Client: Which surface of spermine/spermidine acetyltransferase does this nanobody cover?

The target sequence is: MKLRICEITIENRHEIANLKVTEEQHKFIESTVEDCLGDAETTYKKDAISVGLYDGDTPIGYAMYGWFEEEEKAVYLNQFVIDSACQGKGYAKPLLRLLMDHFKTEYNCKVMYLSIHPENKLAQKLYESIGFHLTGEIEDEWLHGKGFIMKRMLN

The starting nanobody is: QVQLVESGGGLVQAGGSLRLSCAASGFTLPILKMGWYRQAPGKEREFVAAIRWSSGSTYYADSVKGRFTISRDNAKNTVYLQMNSLKPEDTAVYYCAVVVPRSRRVGRNEIYWGQGTQVTVSS

This is the structural model for those sequences.
């Protein structure tokens, strides 16, 4: 594996926008990669960062993140997608560790947050296995009702 | 103050059509999504349809796919729900919702709800 985080450019936007979760995962992940790119470009602009996730020159995933809490130096991972054709190949944990290292070194982030669908037990187990824990906070997620907030220190 | 003004509800025979509209105002940050939920007497509020404001991507509950169409007019901050082939099971109060960021930072959002409009489908 030669995992890399790459900026979204005019040249790679189309291939990144076409990355997809499985049909089953769509129950828990309402936004497509195209949706997230659109939100970053129009709604959030400079306050959200979209990146492509690569193995060598092969696009395998997408992430979108931004700042959550000013005083905590907190990043919020809004979206994390591994393309359906690339799932089950051991990419998830190494990519999340790459993102955490990126947040720590490039942005001096101290803590990372994300939200999961309450019924997405597979994702919960994945995030717990790399040091996330449920905070007990619940956020209204409008298509599926609620999101459970998870947290991890980056020190 | 965020306000949502719904219209278009009413009484219709089974197999008929209605068109709902909802205009949103009073927010200072861009709309992320707008959509519709419904609540029948004695039931929980359930998702019906939504449209993502930036991309125009649409989402539907399985119970309404192929019969309902959501659309938007970004210039007017208005969402529409075209409801065709209506069934008695579609009888409910229909609520418009808008999702707006709490701040310009990625993270928590605010959901605002309309007062609801009654849709009654008779057999």
């Amino acid at each position: 594996m030669k995992l890399r985080i790459c900026e979204i450019t005019i040249e790679n936007r189309h291939e990144i926008a076409n990355l997809k979760v499985t049909e089953e995962q769509h129950k828990f992940i309402e936004s497509t990669v195209e949706d997230c790119l659109g939100d970053a470009e129009t709604t959030y602009k400079k306050d959200a960062i979209s990146v492509g996730l690569y193995d060598g020159d092969t696009p395998i995933g997408y992430a979108m993140y931004g700042w959550f809490e000013e005083e905590e130096k907190a990043v919020y991972l809004n979206q994390f997608v591994i393309d359906s054709a690339c799932q089950g190949k051991g990419y998830a944990k190494p990519l999340l560790r790459l993102l955490m290292d990126h947040f720590k070194t490039e942005y001096n982030c101290k803590v990372m947050y994300l939200s999961i669908h309450p019924e997405n037990k597979l994702a919960q187990k994945l995030y717990e296995s790399i040091g996330f824990h449920l905070t007990g906070e619940i956020e209204d997620e409008w298509l599926h009702g609620k999101g459970f907030i998870m947290k991890r220190m980056l020190n | 103050q965020v306000q949502l003004v719904e219209s278009g509800g009413g009484l219709v025979q089974a197999g008929g059509s209605l068109r709902l509209s909802c205009a949103a105002s009073g927010f200072t940050l861009p709309i992320l999504k707008m959509g519709w939920y419904r609540q029948a007497p004695g039931k929980e509020r359930e998702f019906v349809a939504a449209i993502r404001w930036s991309s125009g991507s649409t989402y539907y509950a399985d119970s309404v796919k192929g019969r309902f169409t959501i659309s938007r007019d970004n210039a007017k901050n208005t969402v529409y729900l075209q409801m065709n082939s209506l069934k008695p099971e579609d009888t409910a109060v229909y609520y418009c919702a808008v999702v707006v960021p709490r701040s310009r930072r990625v993270g928590r959002n605010e959901i605002y709800w309309g007062q609801g409009t009654q849709v009654t489908v008779s057999s």

Consultant: It covers a helical stretch carrying target D35, D39, T43 and Y44, strands around Y65 to E69 and Y76, and loops bearing E30, W142 and L143. The surface is acidic, with hydrophobic patches. Both chains are numbered sequentially, with no antibody scheme. Structures and outcomes alike are computed rather than measured, with binding changes reflecting how a structure prediction model rates each interface.

Client: With the starting design as the reference, what do V99A and V106L do in CDR3? V99 touches target W142, and V106 sits against target Y44, A48, G66 and N78.

Consultant: This candidate scores about level, so the reference stays. A99 still meets W142, while L106 trades N78 for target Y65 and Y76. Both sites seem to accept a hydrophobic side chain of another size.

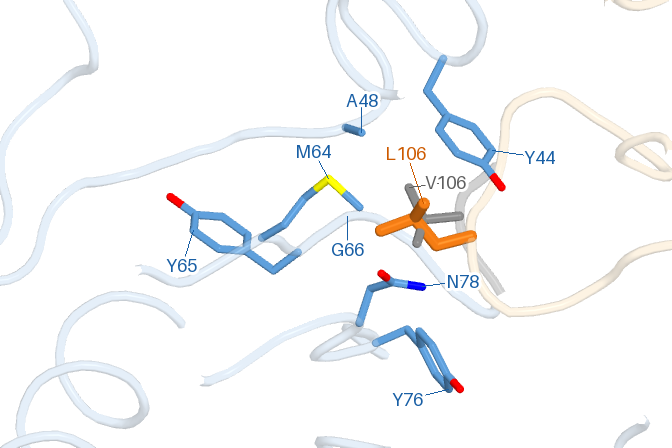
V106L among target Y44, A48, Y65 and Y76, with the old side chain gray, the new one orange and target residues blue. Dashes in these pictures mark polar contacts in a single prediction; a bond that most other predictions lack is treated as absent in the text.

Client: What about P30I and R104H? In CDR1, P30 rests on target T43; in CDR3, R104 lies against target D47.

Consultant: Predicted binding is essentially unchanged, and neither is kept. I30 still reaches T43, but H104 has no steady partner. Binder P101 also loses target Y44, and binder R105 loses target W67. The arginine's contact with D47 appears dispensable.

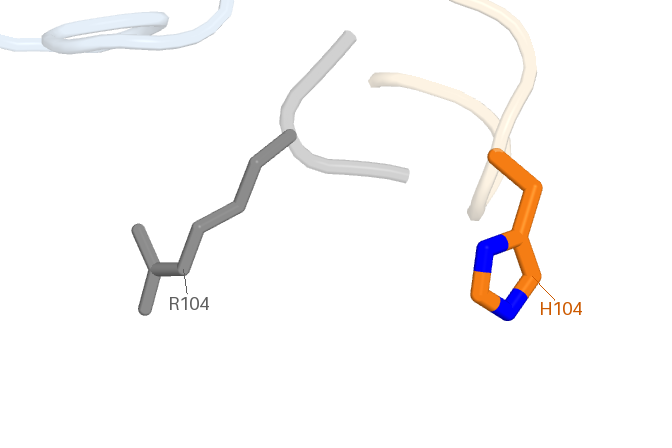
R104H, with the old binder laid onto the new pose and no target residue close enough to draw.

Client: And R105L with V106P? R105 contacts target W67 and forms a salt bridge with E70, while V106 occupies the patch by target Y44.

Consultant: The pair is predicted to weaken binding and is dropped. The nanobody has no reliable placement, so new contacts are unknown. Losing a positive charge could hurt, as could proline's constraint on the backbone.

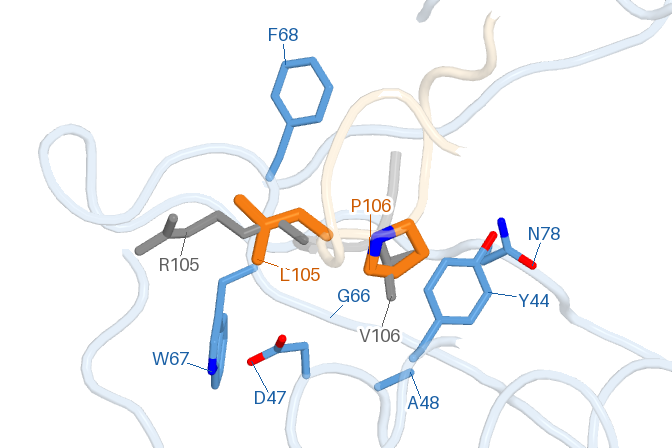
R105L and V106P near target Y44, D47, W67 and F68.

Client: Suppose R105I, replacing that same arginine, comes with L32K? In CDR1, L32 leans on target T43 and Y44.

Consultant: That scores below the reference and is set aside, with its pose uncertain. Lysine may suit the hydrophobic contact poorly, and isoleucine cannot form a salt bridge. Both candidates lacking R105 fall back, but neither isolates it.

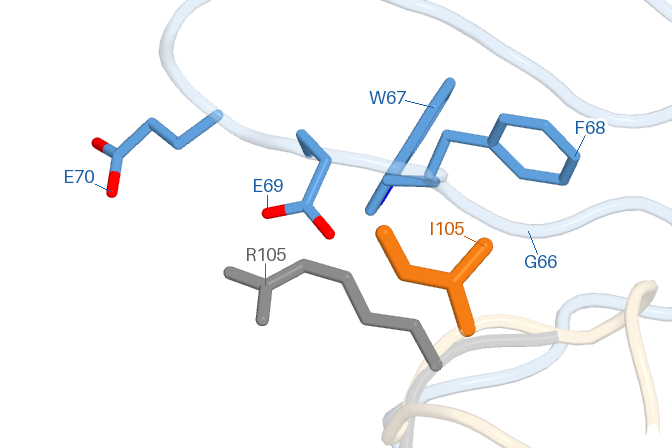
R105I beside target W67, F68, E69 and E70.

Client: How do R52K and S55R fare in CDR2? R52 hydrogen-bonds to target S31 and pairs with D35 and D39; S55 hydrogen-bonds to D35.

Consultant: They score much like the reference, which stands. K52 keeps S31 and the D39 salt bridge, while R55 takes over the bridge to D35 and touches target E34. These acids still have positive partners, which may explain the tie.

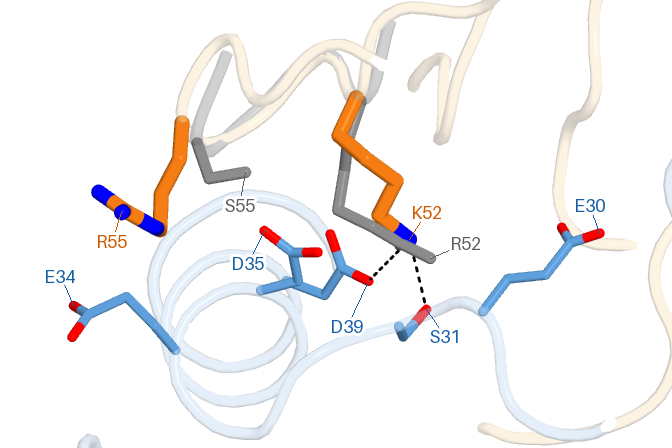
R52K and S55R facing target S31, E34, D35 and D39.

Client: What does A97Y do alone? A97, at the base of CDR3, touches target W142.

Consultant: It scores far below the reference and is discarded. No dependable pose emerges, but a likely explanation is that tyrosine crowds the space where the target's tryptophan sits.

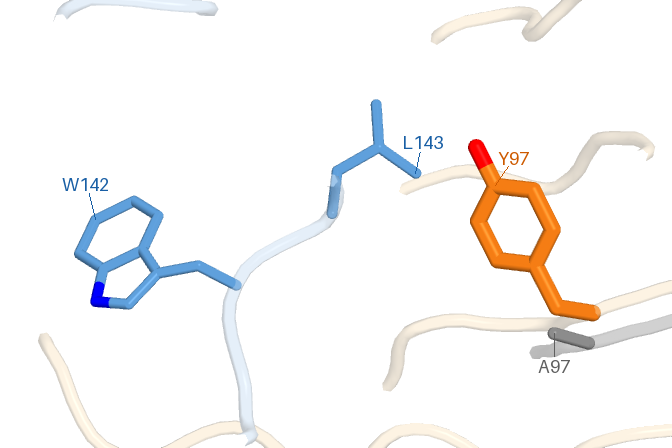
A97Y next to target W142 and L143.

Client: Binder A50, in CDR2, also touches W142. What happens with A50L?

Consultant: Modelled binding hardly moves, so alanine stays. L50 keeps W142 and reaches target L143 too. There seems to be room for a larger side chain here, though filling it brings no evident benefit.

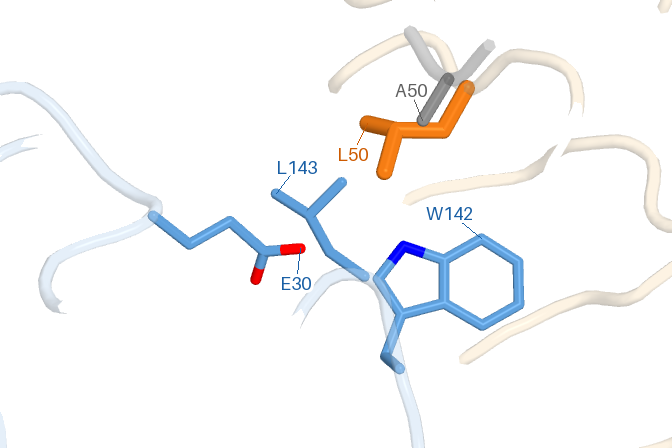
A50L with target E30, W142 and L143.

Client: And M34L with V99M? Binder M34 only grazes W142, whereas V99 lies against it.

Consultant: The candidate ties with the reference and is not adopted. L34 remains peripheral and M99 keeps the contact. Binder F47 gains W142, while binder Y59 loses its hydrogen bond to the backbone of target E30. Both substitutions preserve hydrophobic character, which probably makes them tolerable.

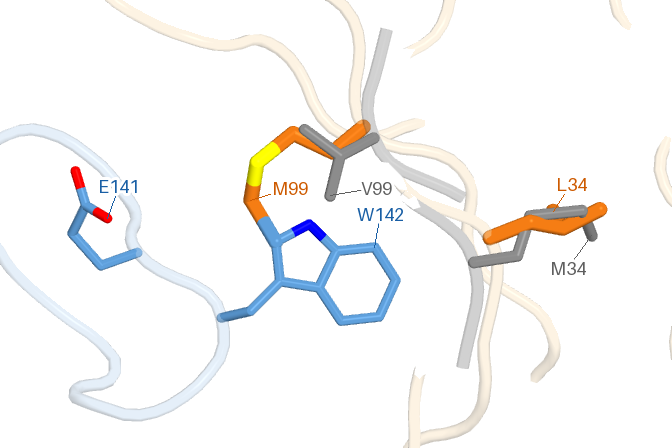
V99M and M34L near target E141 and W142.

Client: What of G35N and Y59L? Binder G35 brushes W142. Y59, in CDR2, contacts target E30 and L143 and hydrogen-bonds to D35 and the E30 backbone.

Consultant: Weaker binding is predicted, so both are left behind. The pose is too uncertain to read. Leucine lacks tyrosine's hydrogen-bonding hydroxyl, and asparagine adds bulk near W142; either could be responsible.

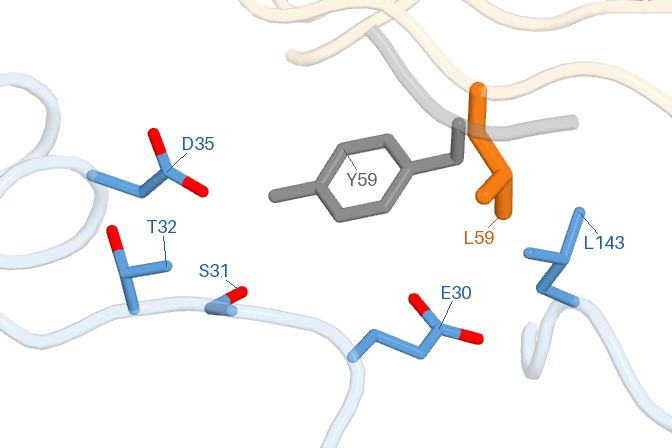
Y59L among target E30, S31, D35 and L143.

Client: How about V106M and N109S in CDR3? V106 sits in the patch by target Y44, a residue N109 only skims.

Consultant: They come out about even with the reference and are not retained. M106 adds target M64, Y65 and Y76 and a backbone hydrogen bond with W67, while S109 grazes target E141. However, binder K33 and Y37 shift from W142 to L143, so gains in one region may be offset in another.

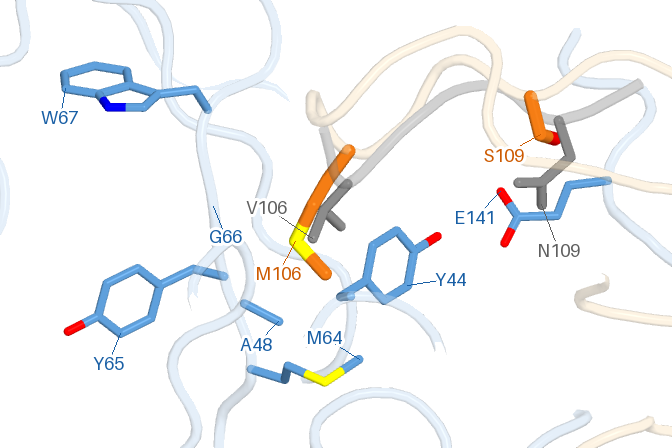
V106M and N109S with target Y44, M64, Y65, W67 and E141.

Client: What comes of R104G with I111F? In CDR3, R104 touches target D47 and I111 touches target D140.

Consultant: This candidate scores above the reference and replaces it. G104 lightly brushes target Y44 and D47, and F111 still meets D140. Binder A97 and V99 lose W142, and Y59 loses its bond to the E30 backbone, so the contacts do not explain the gain. Glycine may free the loop, or phenylalanine may fit the surface better.

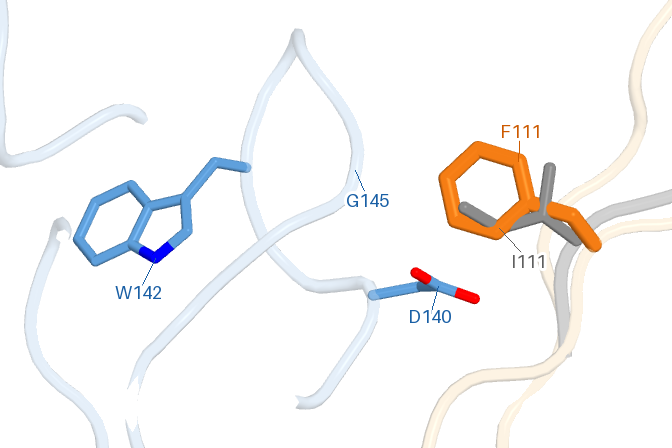
I111F beside target D140, W142 and G145.

Client: On that new reference, what does S55D do? S55 touches target D35 and hydrogen-bonds to it.

Consultant: It is predicted to weaken binding sharply, and serine stays. No trustworthy pose remains. Repulsion between neighboring carboxylates is the likely cause, consistent with serine and arginine both being accommodated here.

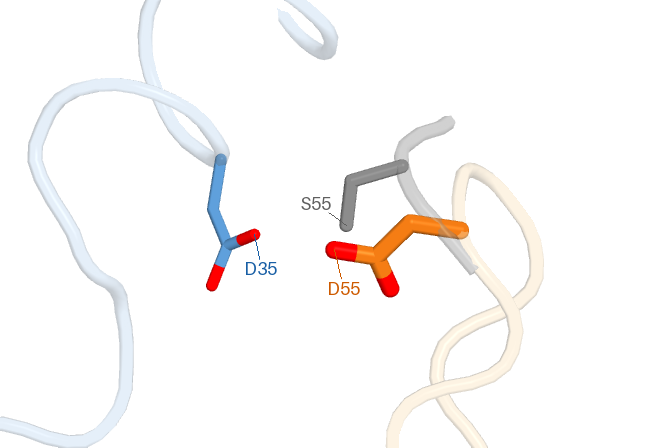
S55D opposite target D35.

Client: And V106L by itself? In this reference, V106 contacts target Y44, A48, G66, Y76 and N78.

Consultant: Predicted binding strengthens, making this the reference. L106 exchanges N78 for target Y65 and forms a backbone hydrogen bond with target W67. Leucine plausibly fills the patch while aligning the loop with the strand. Context seems to matter: leucine and methionine each tie in the earlier candidates, which carry a second substitution and lack G104 and F111.

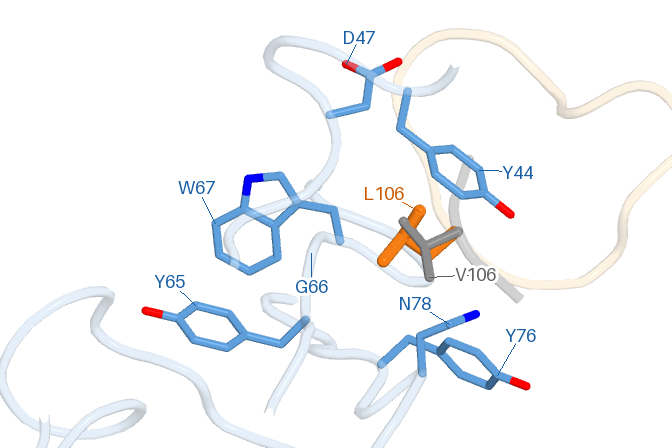
V106L among target Y44, Y65, G66, W67 and Y76.

Client: What about A97Y together with S103P in CDR3? A97 now has no steady target contact, and S103 just brushes target D47.

Consultant: The pair scores below the reference and is dropped. Y97 scarcely reaches target L143, and P103 stays marginal to D47. Binder S54 loses its packing against D39, and Y59 against E30. Tyrosine may again disturb the fit, though proline could contribute.

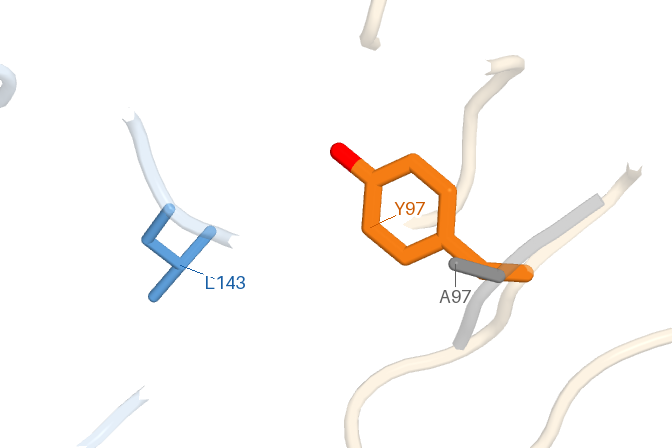
A97Y near target L143.

Client: And K33F with V99A? In CDR1, K33 forms a salt bridge with target E30; V99 currently has no stable partner.

Consultant: Together they are predicted to strengthen binding, and both are carried forward. F33 lies against target W142 and L143, with A99 just grazing W142. Binder R102 gains a salt bridge to target E69 and a hydrogen bond to the F68 backbone. Binder L32 loses D39, S55 its bond to D35, and Y59 its contact with E30. An aromatic ring against this hydrophobic loop may outweigh the lost salt bridge, with alanine perhaps making room, but their contributions cannot be separated.

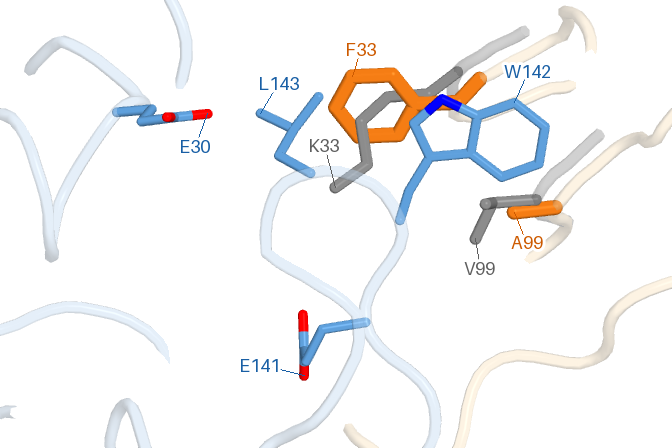
K33F and V99A with target E30, E141, W142 and L143.

Client: Which design comes out best overall?

Consultant: The one carrying K33F, V99A, R104G, V106L and I111F. It scores far above the start, and its interface is predicted with confidence.

Its sequence is: QVQLVESGGGLVQAGGSLRLSCAASGFTLPILFMGWYRQAPGKEREFVAAIRWSSGSTYYADSVKGRFTISRDNAKNTVYLQMNSLKPEDTAVYYCAVAVPRSGRLGRNEFYWGQGTQVTVSS

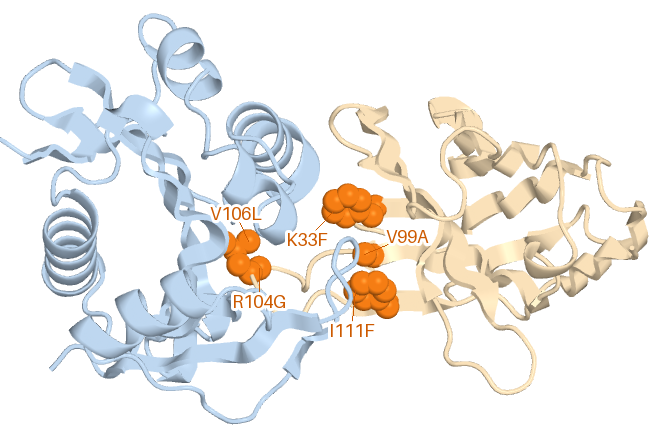
The whole final complex, with the target pale blue, the binder pale orange and side chains that differ from the start as orange spheres.

Client: So what does this target want from a binder?

Consultant: The predictions favor aromatic residues around target W142, supplied by binder F33, F111 and framework Y37 and F47, with a small alanine at 97. At binder 106 they favor leucine, which fills the patch lined by target Y44, Y65 and Y76 while its backbone bonds to W67. Glycine suits nearby position 104.

For the target's acids, they favor positive charges and hydrogen-bond donors: binder R52, S54 and Y59 facing D35 and D39, and binder R102, R105 and R108 facing E69 and E137. Binder positions 50 and 99 appear tolerant of different hydrophobic sizes.

The clearest things to avoid are an acid at binder 55 and a bulky ring at 97. Lysine at 32, asparagine at 35, proline at 103 or 106, and hydrophobic replacements for Y59 or R105 also look unfavorable, though that evidence comes only from paired substitutions.